# A nanobody against cytokinin riboside 5'-monophosphate phosphoribohydrolase

An aspartate on a strand, flanked by two positively charged nanobody side chains, marks this site on cytokinin riboside 5'-monophosphate phosphoribohydrolase from Lactobacillaceae. All structures and outcomes here are model predictions, and none comes from an experiment.

Target sequence: MKIAVYCGANSGADPAFLQAASKVGAWIAARGDTLIYGGGKLGLMGAVAQSALDHGGDVIGIMPQVLADRDLAMPALTHLEVVADMGTRKTKMIEMADADLALPGGPGTLEEITEAISFSRIGLNASPTILFDQNGYYQPLKQMYQTAVDQGFFDQDAFDNVLFSDDLTAISTFIANYQPLGVRQYH

Starting nanobody: QVQLQESGGGLVQPGGSLRLSCAASGSIGSISSMGWYRQTPGNQRELVATINSLGRTYYADSLKGRFTISRENAENTVYLQMNSLKPEDTAIYYCKYFVWRTKNKFSRYWGQGTQVTVSS

Folding the sequences together gives this model.
Amino acid sequence: MKIAVYCGANSGADPAFLQAASKVGAWIAARGDTLIYGGGKLGLMGAVAQSALDHGGDVIGIMPQVLADRDLAMPALTHLEVVADMGTRKTKMIEMADADLALPGGPGTLEEITEAISFSRIGLNASPTILFDQNGYYQPLKQMYQTAVDQGFFDQDAFDNVLFSDDLTAISTFIANYQPLGVRQYH
Amino acid sequence: QVQLQESGGGLVQPGGSLRLSCAASGSIGSISSMGWYRQTPGNQRELVATINSLGRTYYADSLKGRFTISRENAENTVYLQMNSLKPEDTAIYYCKYFVWRTKNKFSRYWGQGTQVTVSS
């Protein structure tokens, strides 16, 4: 499978975030899956990619030209795909992914994972979406999505198809049993 | 049809050397990465080394600088020079090619494997 991981170039305030990135990278490689990520060598991006490579996994980076020109790419990637801009990066990551996973992150990470959820509703993305909930990091977002459901802006069964978890066994089971909504309709 | 064929395996005494090679038959396209993996009885296949299209190498920490990976792009061939061989290096060695395709697709190719036996 191709697992797209969304995260930033920062490490965050808690060492547990780097450990989560390393756990996810090792888990992808141990499954025989391919990591698809932003291509960067720093922070959580660097940690997830380095861990996947260390465990013999294939790692594909998708990086905008402006960032590649700044020498920010991880050196030993299996493949680096340089694209024109951030929009093309997001589109390619979602199109390639068999599953979408967000590590803890800021607005850029939230934008990317929310876009993956939105595309699954219109049939452009049949892939499961996971928010890796290290130390409850994503619980506020989960509550915001539940509010959106309660107020009629988001479908309950679409929300139920999003997993919030830091348990890699539960995540593996969720991916294996995932069924896209039967209606790939536009809203 | 693309097929990978390893060669250069065999029986060697401890402290000896072997050079593995792997070549692709057929039209394989743009090879982004070539690598070697090994599998011991009762264990999962493990990484030995990789080399990407930019010539950047990666080695498993357990090798302690005894192995060297190289690639010959004109012939789509990857090599593994194994020096100071130990009984623990006894395994089936597999080559692997990662090939980037058009339209965000890729292919993986595995060799059949070659036996390396280090025995006193």
């Amino acid at each position: 499978m191709k697992i797209a991981v969304y995260c930033g170039a920062n490490s965050g305030a808690d060492p547990a975030f780097l450990q989560a990135a390393s756990k996810v990278g090792a888990w992808i490689a141990a499954r025989g899956d391919t990591l698809i990520y932003g291509g960067g060598k720093l922070g959580l991006m660097g940690a997830v990619a380095q861990s996947a490579l260390d465990h013999g996994g294939d790692v594909i980076g998708i990086m905008p030209q402006v960032l590649a020109d700044r020498d920010l790419a991880m050196p030993a990637l299996t493949h680096l795909e340089v694209v024109a801009d951030m929009g093309t990066r997001k589109t390619k990551m979602i199109e390639m992914a068999d599953a979408d996973l967000a590590l803890p992150g800021g607005p850029g990470t939230l934008e990317e994972i929310t876009e993956a959820i939105s595309f699954s509703r219109i049939g452009l993305n049949a892939s499961p979406t996971i928010l890796f909930d290290q130390n409850g990091y994503y619980q506020p977002l989960k509550q915001m999505y539940q509010t959106a459901v309660d107020q009629g802006f988001f479908d309950q069964d679409a929300f139920d198809n999003v997993l919030f978890s830091d348990d890699l066994t539960a995540i593996s089971t969720f991916i294996a049993n995932y069924q896209p909504l039967g209606v790939r309709q536009y809203h | 049809q693309v097929q990978l064929q390893e060669s250069g395996g065999g029986l060697v005494q401890p402290g000896g050397s072997l050079r593995l090679s792997c070549a692709a038959s057929g039209s394989i396209g743009s090879i982004s990465s070539m690598g070697w993996y090994r599998q011991t009885p009762g264990n999962q296949r493990e990484l030995v080394a990789t080399i990407n299209s930019l010539g950047r190498t990666y080695y498993a920490d357990s090798l302690k600088g005894r192995f060297t990976i190289s690639r010959e792009n004109a012939e789509n061939t990857v090599y593994l020079q194994m020096n100071s061989l130990k009984p623990e290096d006894t395994a089936i060695y597999y080559c692997k090619y990662f090939v980037w395709r058009t339209k965000n697709k890729f292919s993986r190719y595995w060799g059949q494997g070659t036996q390396v036996t280090v025995s006193s």

That aspartate is the target's D58. Numbering runs sequentially along each chain, not by an antibody scheme. Each mutant is made from, and compared with, the best design so far, called the working design. Mutations always refer to the binder.

## CDR3 and CDR1 on the target's strands

The first mutant combines F98H and N104Y in CDR3. F98 rests on target D58, I60 and T78, while N104 hydrogen bonds to target K92 and E95 and touches M96. The predicted effect is strongly negative, and no reliable pose emerges. Histidine may be too polar for the I60 surface, or tyrosine too bulky beside K92.

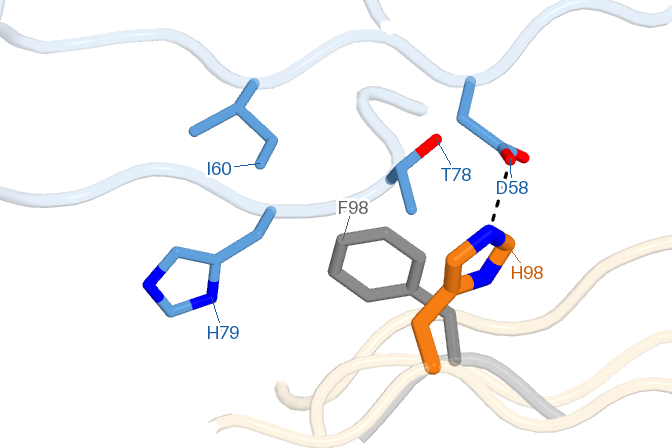
F98H with target D58, I60, T78 and H79, showing the old side chain in gray, the new one in orange and target residues in blue. Dashes in these pictures mark polar contacts in a single prediction; the text goes by what most predictions agree on, which may be fewer bonds.

In CDR1, S32D and S33Y replace a serine hydrogen bonded to target H79 and another lying against T78. The modelled interaction gets much weaker, leaving the placement uncertain. Added charge and bulk may fit poorly so close to the strand.

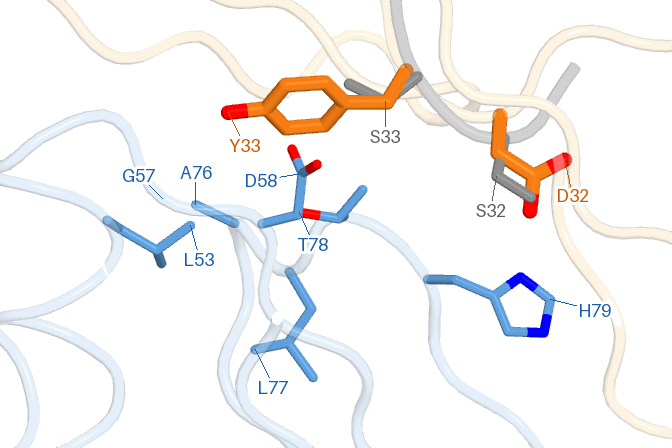
S32D and S33Y with target residues including D58, T78 and H79.

## CDR2 and the contacts around D58

S30N changes a CDR1 residue with no consistent target contact, and R56G removes a CDR2 arginine lying against target P75. The calculation favors this mutant, which becomes the working design. N30 makes no lasting contact either, binder G56 only grazes P75, and N104 loses its bond to target E95. These contacts do not explain the gain.

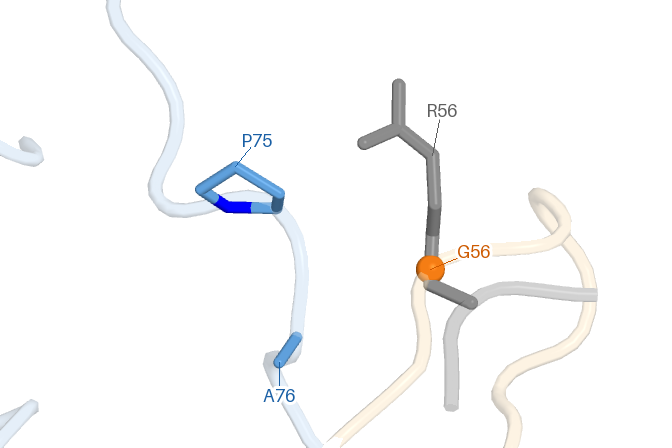
R56G beside target P75 and A76.

Y58F removes the hydroxyl from a tyrosine that lies on target L53 and D54 and hydrogen bonds to D54. R108G accompanies it, deleting a hydrogen bond to target T34 and a salt bridge to D58. The pair is far inferior by the score and cannot be placed with confidence. Losing polar contacts at both spots is a plausible cause.

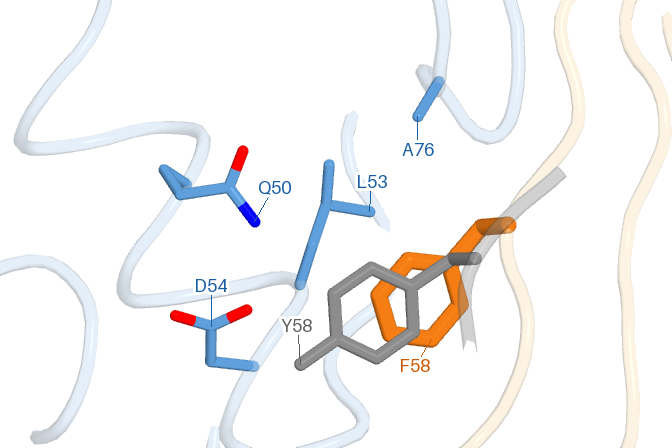
Y58F with target Q50, L53, D54 and A76.

N52L replaces the CDR2 asparagine that hydrogen bonds to the backbone of target P75 and L77, while R108H alters the arginine at T34 and D58. The calculation strongly disfavors the mutant and finds no dependable pose. Leucine's side chain cannot hydrogen bond, and histidine is shorter than arginine and mostly neutral, so both could contribute.

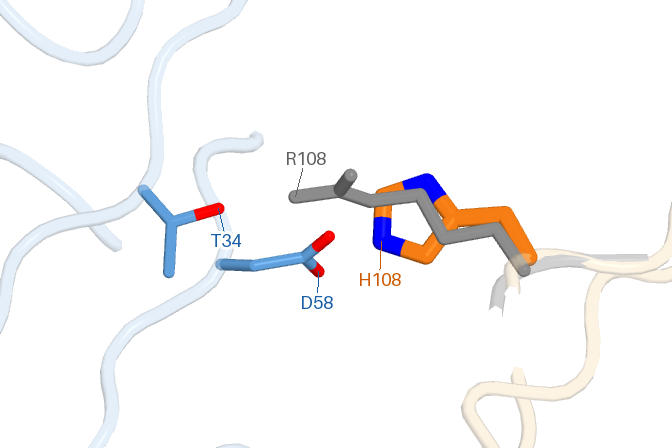
R108H, laid onto the earlier design's pose, with target T34 and D58.

N52V changes the same backbone-bonding asparagine, and F106H replaces a CDR3 ring resting on target K2, T34 and I60. Here the predicted effect is strongly negative, with the pose unresolved. The mutant puts a nonpolar group at a polar spot and a polar ring on a partly hydrophobic one, and either may be costly.

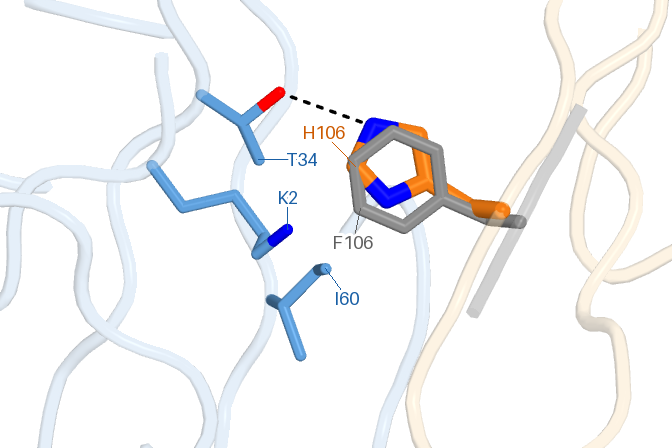
F106H with target K2, T34 and I60.

## The strand surface and its neighboring helix and loop

F98N and N104E change the ring on target D58, I60 and T78 and the asparagine on K92 and M96. By the score, the result is far inferior. N98 keeps only T78, while binder F106 gains T78 and loses K2. E104 forms a salt bridge with target K92 but approaches the like-charged E81. Lost aromatic packing probably matters, and repulsion may offset the new bridge.

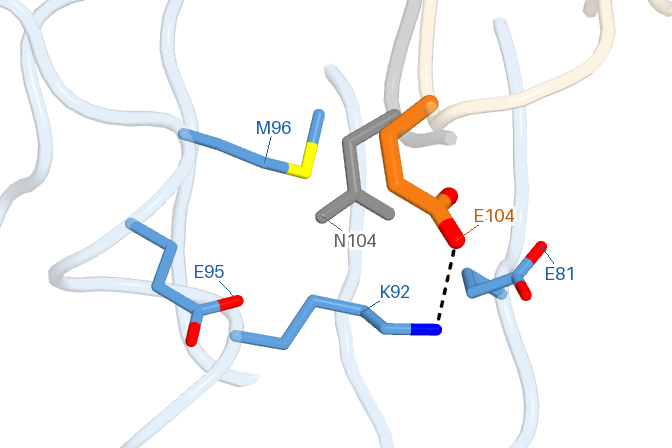
N104E among target E81, K92, E95 and M96.

K96H and R108H replace both salt-bridge partners of target D58, the latter also bonded to T34. The modelled interaction becomes much weaker. H96 has no persistent contact, and H108 only brushes D58. This suggests that the aspartate needs at least one long, positively charged partner.

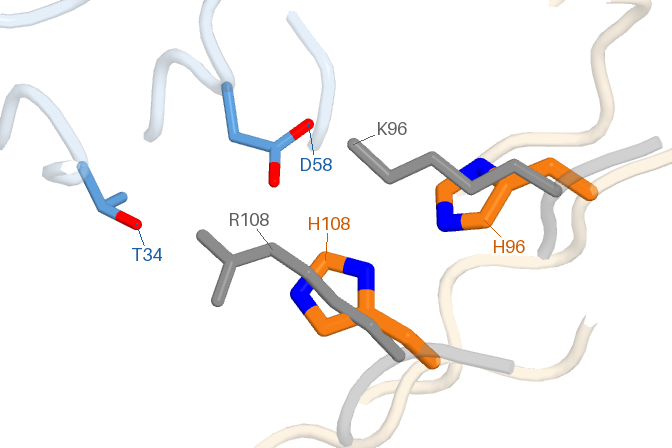
R108H and K96H with target T34 and D58.

S33I enlarges the serine on target T78, and N52Q lengthens the asparagine bonded to the P75 and L77 backbone. The calculation disfavors this by a wide margin. I33 still touches T78, while Q52 touches A76 and keeps only the L77 bond. Other contacts shift too, so even one extra methylene may disturb the fit, though isoleucine could share responsibility.

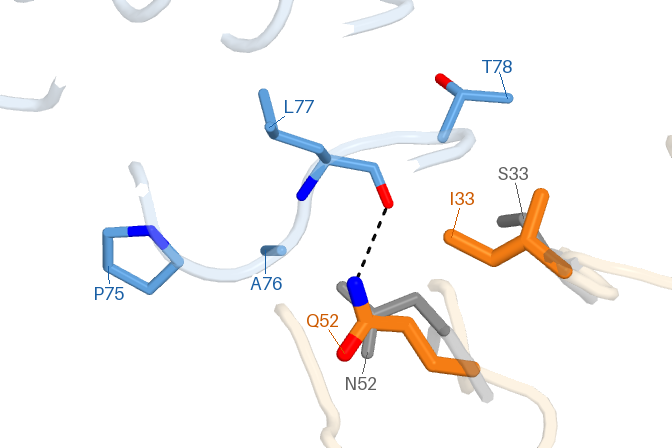
N52Q and S33I with target P75, A76, L77 and T78.

N52H puts a ring in place of that loop-bonding asparagine, and K96M removes the charge from the lysine paired with target D58. The predicted effect is strongly negative, and the model settles on no trustworthy pose. Methionine cannot form the salt bridge, and histidine may not reproduce the amide's geometry.

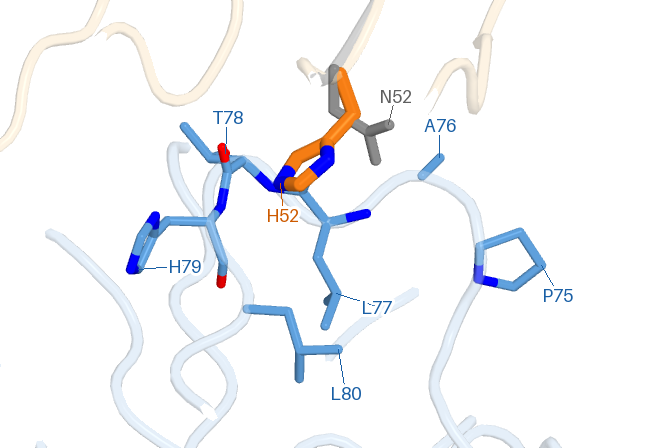
N52H, laid onto the earlier design's pose, with target P75 through L80.

## CDR2 and the rim of the site

L54Y replaces a leucine that scarcely reaches target L80, and Y58N replaces the tyrosine on target L53 and D54. The modelled interaction gets stronger, and both mutations enter the working design. Y54 hydrogen bonds to the target's M74 backbone and lies against P75 and L80. N58 bonds to target Q50, D54 and the L53 backbone, and binder L47 now touches D54. A compact amide seems to suit this polar helix face, although neither mutation is tested alone.

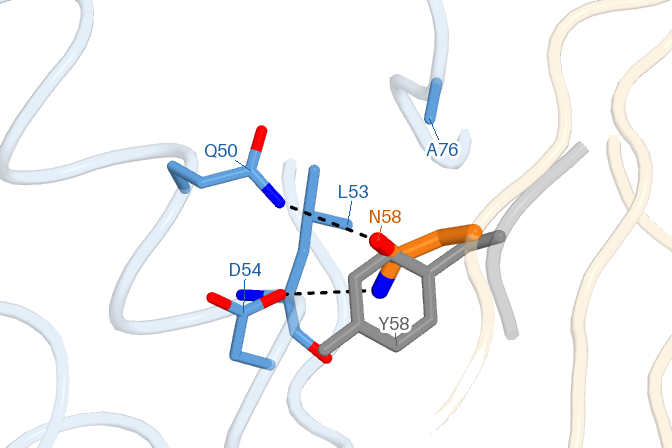
Y58N with target Q50, L53, D54 and A76.

T57L changes a threonine that grazes target A76, and N104D charges the asparagine on target K92 and M96. The score is essentially unchanged, so neither is kept. L57 remains peripheral, and binder N58 loses its Q50 bond. D104 forms a salt bridge with K92 but sits near E81, effects that may cancel. This tolerance points toward F98N in the earlier F98N/N104E loss, though glutamate is longer than aspartate.

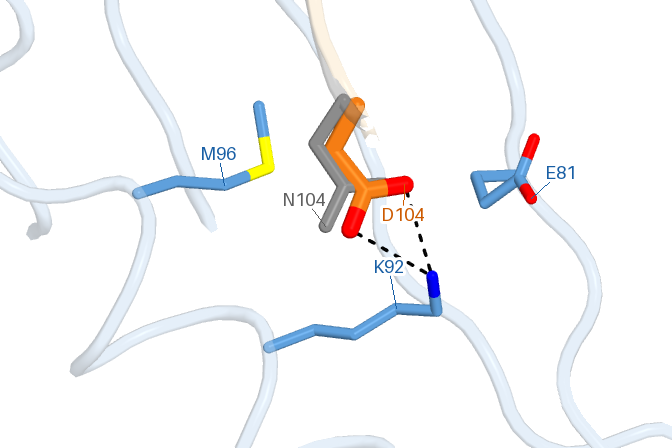
N104D with target E81, K92 and M96.

Y54V removes the ring that contacts target M74, P75 and L80, while F106Y adds a hydroxyl to the ring on K2, T34 and I60. The predicted effect is neutral, and the working design stays. V54 makes no regular contact, whereas Y106 keeps its packing and adds a hydrogen bond to T34. Either gain and loss balance, or neither matters much.

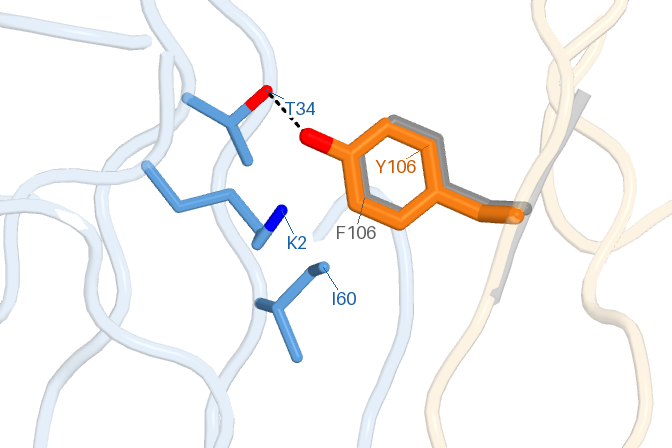
F106Y with target K2, T34 and I60.

S33K lengthens the serine on target T78, and G56F adds a ring where the binder's glycine just reaches P75 and A76. This mutant is inferior by the score. K33 forms a salt bridge with target D58 and bonds to T78 and the G57 backbone, and F56 rests on P75 and A76. However, binder Y54 loses M74 and P75, and S32 loses its packing on H79. The larger side chains may displace their neighbors.

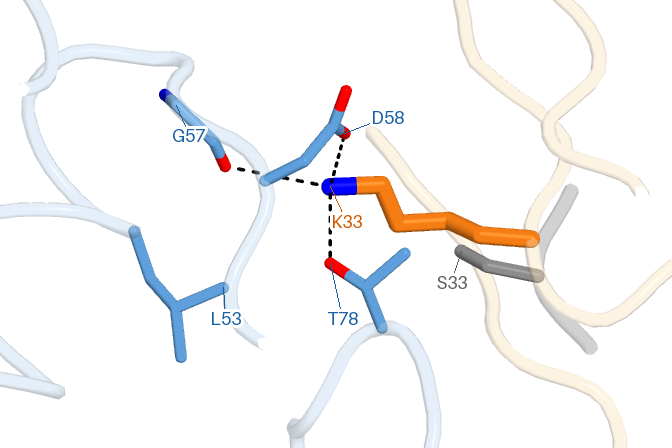
S33K with target L53, G57, D58 and T78.

N52V replaces the asparagine bonded to the target's P75 and L77 backbone, and N58Y restores tyrosine where asparagine bonds to Q50, L53 and D54. The calculation strongly disfavors the combination. V52 touches A76 but loses both bonds, while Y58 resumes its contacts with L53 and D54. Since earlier working designs accommodated Y58, valine is the likelier main cause.

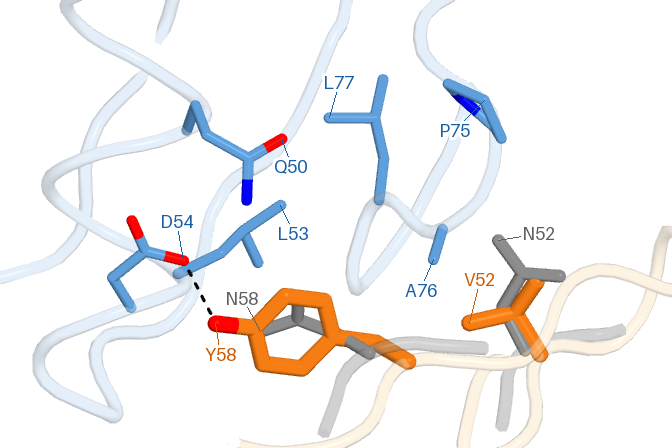
N58Y and N52V with target Q50, L53, D54, P75, A76 and L77.

## The whole interface

The best design carries S30N, L54Y, R56G and Y58N. It is far superior to the starting nanobody by the score, and its interface is predicted with confidence.

Final nanobody: QVQLQESGGGLVQPGGSLRLSCAASGSIGNISSMGWYRQTPGNQRELVATINSYGGTNYADSLKGRFTISRENAENTVYLQMNSLKPEDTAIYYCKYFVWRTKNKFSRYWGQGTQVTVSS

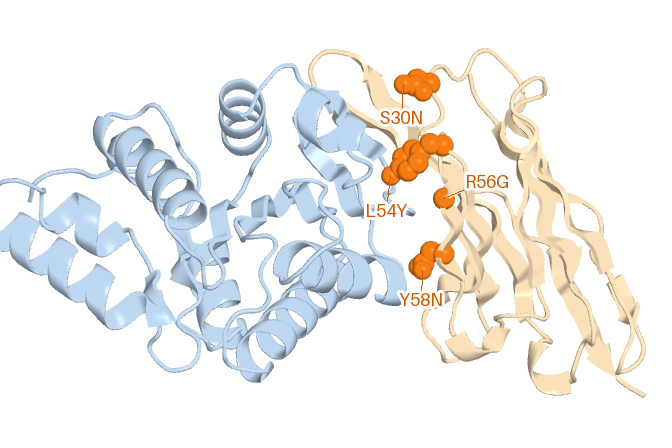
The final complex, with the target in pale blue, the binder in pale orange and side chains that differ from the start as orange spheres.

The predictions favor long, positive side chains at binder positions 96 and 108 for target D58, and asparagine at 52 for the P75 and L77 backbone. Every mutant altering these scores far worse, though each carries two mutations. Around target I60, they favor aromatic rings at 98 and 106, with tyrosine apparently acceptable at 106. W100 also covers this surface but is never varied.

At the rim, the favored combination has small serines at 32 and 33, glycine at 56, and asparagine at 58 facing target Q50 and D54. Tyrosine at 54 adds contacts but may be replaceable, and aspartate at 104 brings no evident advantage over asparagine. The predictions argue against neutralizing D58's partners, replacing the amide at 52, putting small polar groups over I60, or adding bulk that displaces existing contacts.